The target is a bacterial YkgJ family cysteine cluster protein, with this sequence: MGRSQKTLHPCQTCGACCASYRVNFYWRQAEKADSDHPVPPNYWLDANDRERILKGTEDKHHPKCIALKGRIGEFVSCEIYSNRPSPCRNFEASYEAGVYNPRCDEARAKHGLKPLTKQDIISFYESQKPSRDVEI

The starting design is a helical minibinder of 92 residues: MKKLLRKLIKKIVKFAKKLRKKIKKGLKLSKKEIEDEIMDFAYATLGADPEIVDYQFNADEIYRIIKKVVDDIVDKIVNNESFEVEDYLDLN

This is the structural model for those sequences.
Amino acid sequence: MGRSQKTLHPCQTCGACCASYRVNFYWRQAEKADSDHPVPPNYWLDANDRERILKGTEDKHHPKCIALKGRIGEFVSCEIYSNRPSPCRNFEASYEAGVYNPRCDEARAKHGLKPLTKQDIISFYESQKPSRDVEI
Amino acid sequence: MKKLLRKLIKKIVKFAKKLRKKIKKGLKLSKKEIEDEIMDFAYATLGADPEIVDYQFNADEIYRIIKKVVDDIVDKIVNNESFEVEDYLDLN
């Protein structure tokens, strides 16, 4: 019988970047004709003639995307995860692609969270692998 | 930020020179249409860049800089004047 709990992705117990940064994106990413995964209505505002901004992230002092649900540092989710604009899609947790992401750790620090480590990422992906019967 | 913006400006100028060649060969575009083509290229390029997250800290300033660069290029295209990448790399 397996002993592993389902390990949550580090971002599912974080949410810091969604509550730390202004998120502008190319307006075509919210249009059905132009995107396979358009950012849904009611989650963005116009920013300029080329960009939209995720609602909540326009607050200059305390940005927080309205799609972020839950408690930062405990459990969070994105209501529009499959329809995220490219800045969100391209934002990777530190070490997830094998590369340090200082913006991930800066956001975490703003919310009182420790930096991610390579081990945090390794541990998550090891918990997702099918059983290999690596017995001693 | 300035390194990433310079990379984008180089791509914008390259695209604008290609568009200019098409106009000289008979493609008919208004000044507004030229501006829209170049701005849409700039923002499609920006939106596809894996480093897009680095732009969002200064999105409004970046928009102003890109708009200023594109407006100058458009004026030069319409007036049949030359332009080069080096004209736009001093981002003060």

The site combines strand residues, including Asn24, Tyr26 and Glu51, with a helical patch around Ser86 and Pro87. Arg22, Arg28, Arg50 and Arg103 of the target add positive charge, and each begins paired with a binder aspartate. All binding outcomes here, like the structures behind them, are computed predictions rather than measurements.

## Round 1: positions 40, 44 and 56

Three binder residues change together: Asp40 to Arg, Ala44 to Phe and Gln56 to Trp. Asp40 forms salt bridges with the target's Arg28 and Arg50, Ala44 rests on Tyr26, and Gln56 lies against Val23.

The variant is predicted to bind far more weakly, so the start remains the working design, the best so far and the basis for the next round. No reliable pose emerges. Repulsion between Arg40 and the target's arginines is plausible, but cannot be separated from the two bulky replacements.

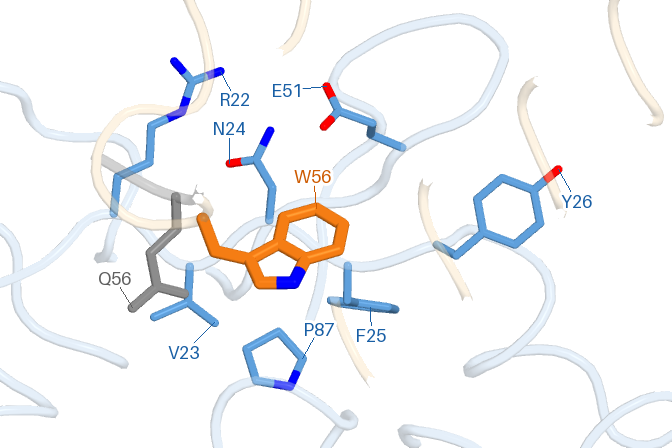
Gln56 to Trp, with the old side chain gray, the new one orange, and target residues including Arg22, Val23 and Asn24 blue. Each close-up shows one of several predicted models, with close polar atoms joined by dashes; the text goes by what most predictions agree on, which may be fewer bonds.

## Round 2: position 54

Binder Asp54, which pairs with the target's Arg103, changes to Gln. This design is predicted to bind more weakly and is set aside. Its placement is uncertain, so we can only suspect that the salt bridge helps hold the starting interface together.

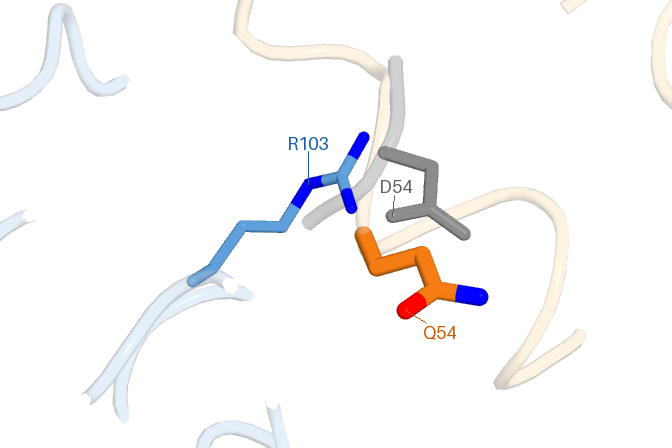
Asp54 to Gln beside target Arg103, overlaid on the earlier design's pose.

## Round 3: position 47

The replacement is Gly47 to Asn, in helix 2, where the glycine backbone hydrogen bonds to the target's Ser86. Predicted binding is weaker, and glycine stays. With no dependable model of the complex, contacts offer no explanation.

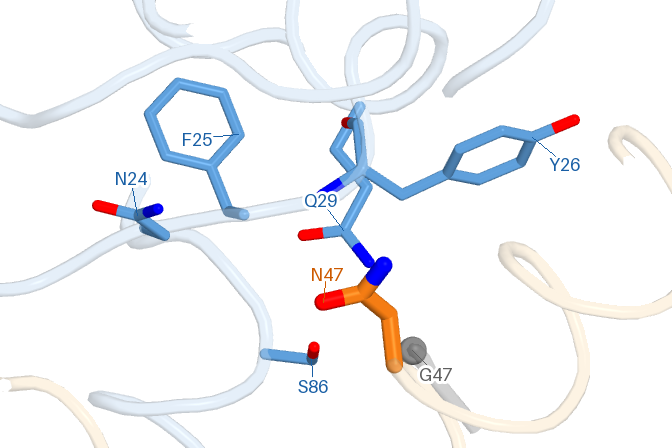
Gly47 to Asn near target Asn24, Tyr26 and Ser86, overlaid on the earlier design's pose.

## Round 4: position 57

Phe57, a binder loop residue lying against the target's Tyr21 and Arg103, changes to Asp. The result is predicted to bind more weakly and is dropped. It has no well-defined pose; the ring's packing may matter in the interface as it stands here.

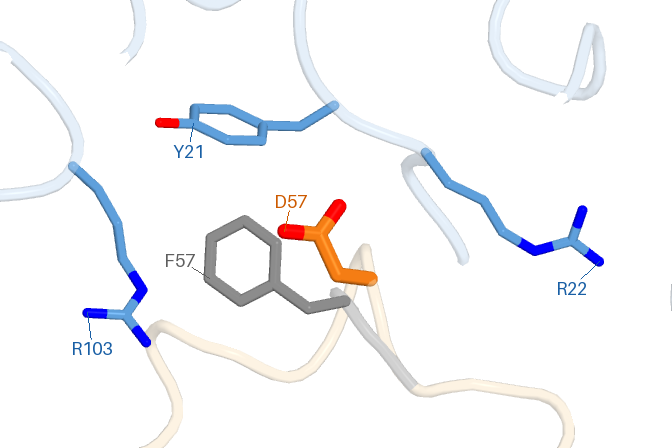
Phe57 to Asp with target Tyr21, Arg22 and Arg103, overlaid on the earlier design's pose.

## Round 5: positions 44, 54 and 59

The replacements are Ala44 to Gly, Asp54 to Glu and Ala59 to Leu. The old residues meet the target's Tyr26, Arg103 and Asn24, respectively.

Binding is predicted to weaken, and the working design stands. The variant cannot be placed reliably. Glycine tends to destabilize helices and the other two side chains need more room, but no single cause can be assigned.

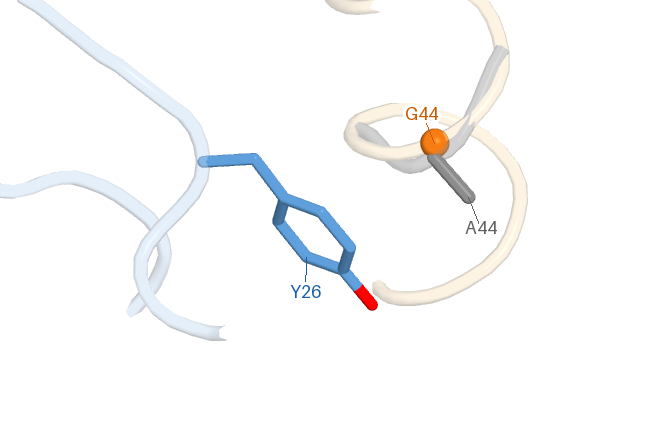
Ala44 to Gly beside target Tyr26, overlaid on the earlier design's pose.

## Round 6: position 47

The replacement is Gly47 to Tyr. Glycine offers only its backbone hydrogen bond to the target's Ser86.

This variant is predicted to bind more tightly and becomes the working design. Tyr47 keeps that bond, nestles among the target's Asn24, Phe25, Tyr26, Glu51 and Pro87, and hydrogen bonds to Glu51. Binder Ile52 loses contact with Pro87. The likely gain comes from filling an open space with a ring whose polar tip finds a partner.

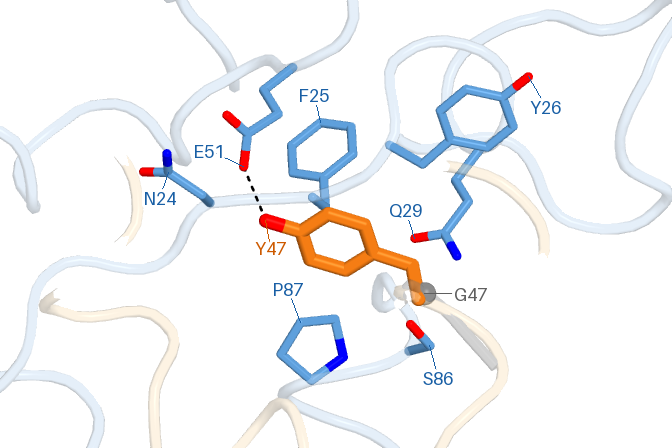
Gly47 to Tyr among target Asn24, Phe25, Tyr26, Glu51 and Pro87.

## Round 7: position 36

Binder Asp36, in helix 2, changes to Asn. The aspartate makes a salt bridge with the target's Arg50. Predicted binding is about the same, and Asp36 is retained. Asn36 hydrogen bonds to that arginine, suggesting that a neutral polar partner suffices here.

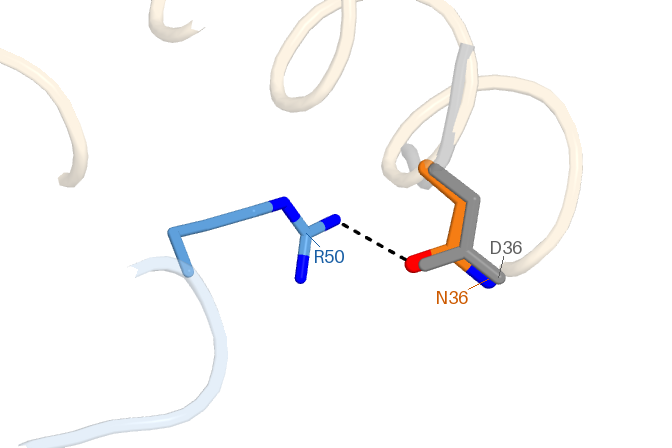
Asp36 to Asn beside target Arg50.

## Round 8: positions 43 and 63

The replacements are Tyr43 to Glu and Tyr63 to Arg. Tyr43 lies against the target's Tyr26, Arg50 and Glu51. Tyr63, in helix 4, covers Asn48 and Asp49 and hydrogen bonds to the latter.

The variant is predicted to bind far more weakly, and both tyrosines stay. No trustworthy pose is found. Removing two rings probably costs much packing, though the share of each is unknown.

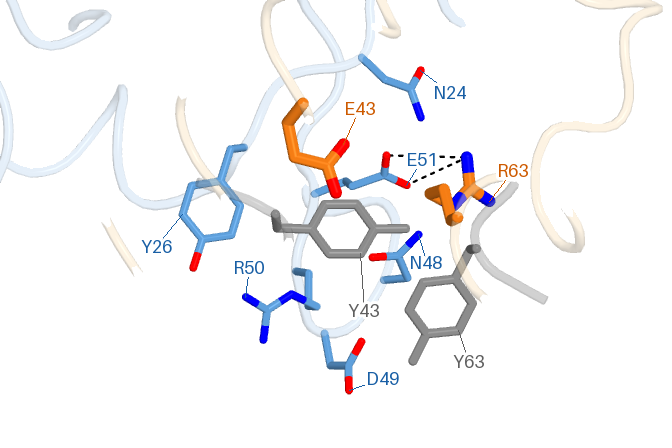
Tyr63 to Arg and Tyr43 to Glu, with target Tyr26, Asn48, Asp49, Arg50 and Glu51.

## Round 9: position 47

Changing Tyr47 to Phe removes just the hydroxyl that bonds to the target's Glu51. Predicted binding is far weaker, so tyrosine is kept.

Phe47 preserves the backbone bond and most of the packing but loses Glu51, which now hydrogen bonds to binder Tyr43. We can infer that the hydroxyl at 47 is central to this residue's value, and that the substitute bond does not compensate.

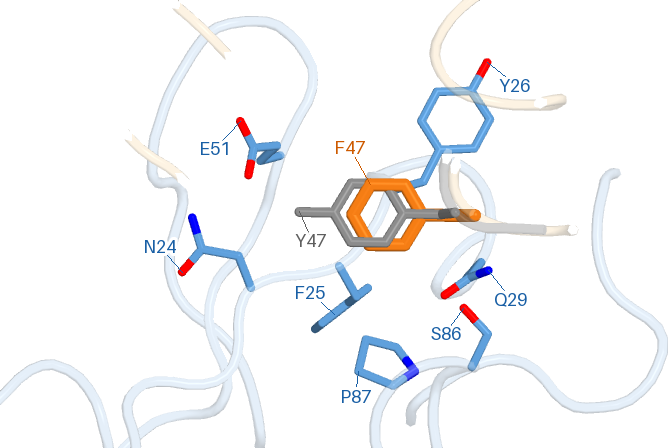
Tyr47 to Phe among target Asn24, Phe25, Tyr26, Glu51 and Pro87.

## Round 10: positions 54 and 57

The replacements are Asp54 to Ser and Phe57 to Gln. In the working design, Asp54 now only grazes the target's Arg103, while Phe57 leans on it.

Together they give a design predicted to bind more tightly, and both carry forward. Ser54 remains marginal, Gln57 hydrogen bonds to Arg103, and binder Asp40 gains a hydrogen bond to target Trp27 and packing against Arg50. These contacts may explain the gain, but neither replacement can be credited alone.

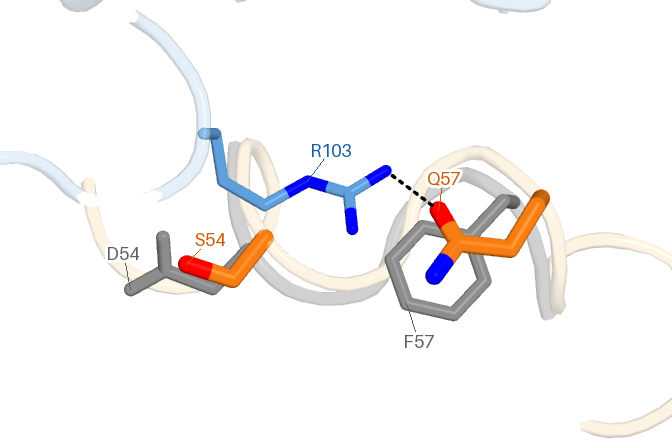
Phe57 to Gln and Asp54 to Ser beside target Arg103.

## Round 11: position 35

Binder Glu35, which just brushes the target's Arg50 from helix 2, changes to Tyr. The prediction is essentially unchanged, and Glu35 stays. Tyr35 hydrogen bonds to target Asp49, and the binder's Asp36 backbone to Arg50, while binder Gln56 loses its bond to the target's Asn24 backbone. Gains and losses may cancel.

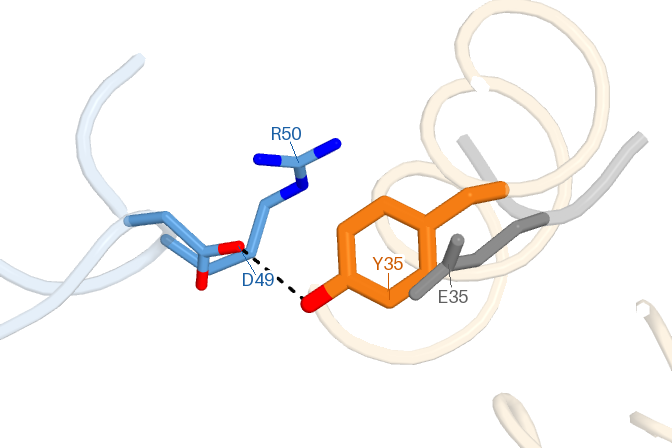
Glu35 to Tyr near target Asp49 and Arg50.

## Round 12: positions 43, 53 and 57

The replacements are Tyr43 to Phe, Val53 to Asn and Gln57 to Asp. On the target, Tyr43 contacts Tyr26, Arg50 and Glu51; Val53, from helix 3, contacts Pro87, Asn90 and Phe91; and Gln57 bonds to Arg103.

The combination is predicted to bind more tightly and becomes the working design. Phe43 keeps the same partners. Asn53 still rests on Pro87 and Phe91, and adds hydrogen bonds to the Pro87 backbone and, through its own backbone, to Arg103. Asp57 scarcely reaches target Arg22.

The new bonds are a plausible contribution, though not an isolated one. Note that Asp57 is unfavorable in round 4, so its effect may depend on its neighbors or be outweighed here.

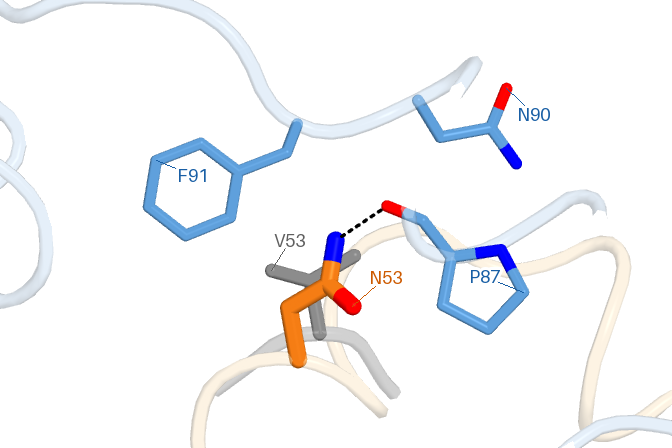
Val53 to Asn with target Pro87, Asn90 and Phe91.

## Round 13: positions 43, 54 and 63

The replacements are Phe43 to Lys, Ser54 to Arg and Tyr63 to Asn. Phe43 sits against the target's Tyr26, Arg50 and Glu51, Ser54 skims Arg103, and Tyr63 engages Asn48 and Asp49.

This variant is predicted to bind far more weakly and is discarded. Lys43 keeps some packing and forms a salt bridge with Glu51, but Arg54 and Asn63 hardly meet the target. Binder Asp40 also loses hydrogen bonds to Tyr26 and Trp27. One new charge pair apparently cannot offset these losses.

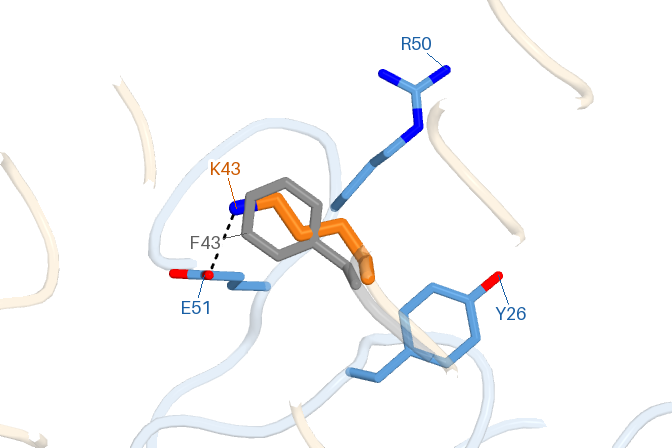
Phe43 to Lys with target Tyr26, Arg50 and Glu51.

## Round 14: position 56

Binder Gln56 changes to Ile. This loop glutamine runs along the target's Arg22, Val23 and Asn24 and hydrogen bonds to the Asn24 backbone.

Weaker binding is predicted, so Gln56 remains. Ile56 makes only a glancing contact with Arg22, and binder Asp40 loses contacts with target Tyr26. A branched hydrocarbon cannot supply glutamine's hydrogen bond and probably lacks its reach.

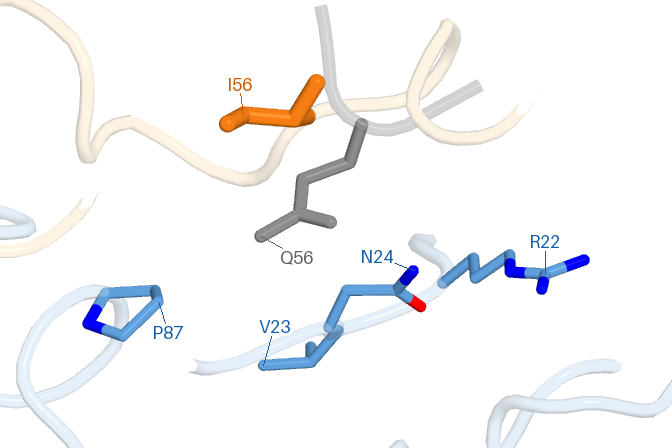
Gln56 to Ile near target Arg22, Val23, Asn24 and Pro87.

## Round 15: positions 36, 56 and 63

The replacements are Asp36 to Ser, Gln56 to Gly and Tyr63 to Ile. Their target partners beforehand are Arg50, the stretch from Arg22 to Asn24, and Asn48 with Asp49, respectively.

The design is predicted to bind far more weakly and is not kept. The Gly56 backbone bonds to Arg22, and binder Tyr55 settles against target Tyr21, Val23 and Pro87. However, Ser36 and Ile63 are almost out of contact, so the loss may be spread across several positions.

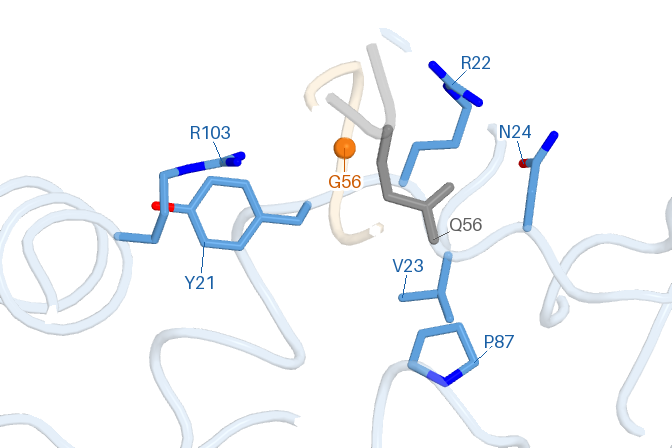
Gln56 to Gly near target Tyr21, Arg22, Val23 and Asn24.

## Round 16: positions 35, 56 and 63

The replacements are Glu35 to Asp, Gln56 to Leu and Tyr63 to Ala. Glu35 grazes the target's Arg50, while Gln56 and Tyr63 pack and hydrogen bond at Asn24 and Asp49, respectively.

Predicted binding is far weaker, leaving the working design unchanged. Asp35 has no lasting contact, Leu56 shifts to target Tyr21, Pro87 and Phe91, and Ala63 only brushes Glu51. The new hydrophobic packing seems a poor exchange for what glutamine and tyrosine provide.

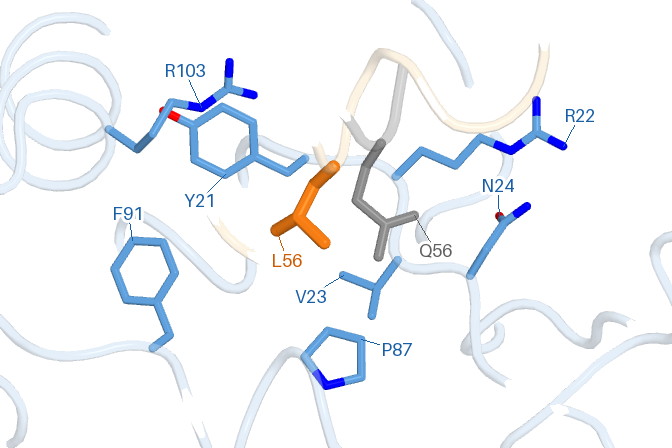
Gln56 to Leu near target Tyr21, Asn24, Pro87 and Phe91.

## What the predictions favor

The best design overall comes from round 12 and is predicted to bind far more tightly than the start, in a confidently modelled complex. It differs from the start by Phe43, Tyr47, Asn53, Ser54 and Asp57.

Its sequence is: MKKLLRKLIKKIVKFAKKLRKKIKKGLKLSKKEIEDEIMDFAFATLYADPEINSYQDNADEIYRIIKKVVDDIVDKIVNNESFEVEDYLDLN

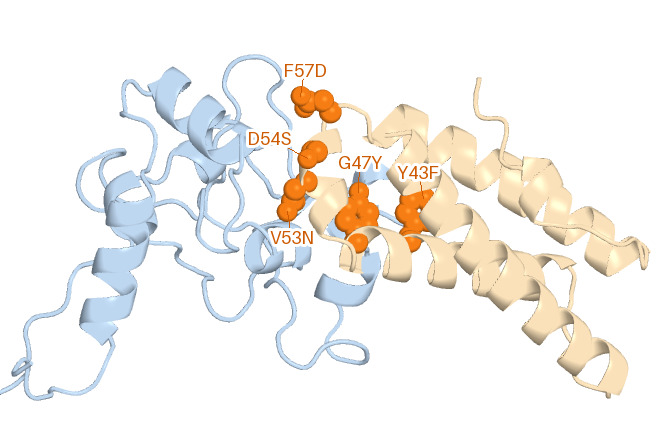
The final complex, with the target pale blue, the binder pale orange, and side chains that differ from the start as orange spheres.

The clearest preference is for tyrosine at binder position 47, with its ring against the target's strand and Pro87 and its hydroxyl bonded to Glu51. The predictions also favor glutamine at 56, reaching the target's Asn24 backbone. An aromatic ring at 43, asparagine at 53 and tyrosine at 63 are supported too, though only by combined replacements.

Facing the target's Arg28 and Arg50, the favored designs keep Asp40, while position 36 accepts either Asp or Asn. Position 35 tolerates Glu or Tyr, and 54 and 57 end up peripheral despite their early sensitivity. The predictions argue against removing the hydroxyl at 47 or putting an aliphatic side chain at 56 and, less directly, against a positive charge at 40 or giving up the rings at 43 and 63.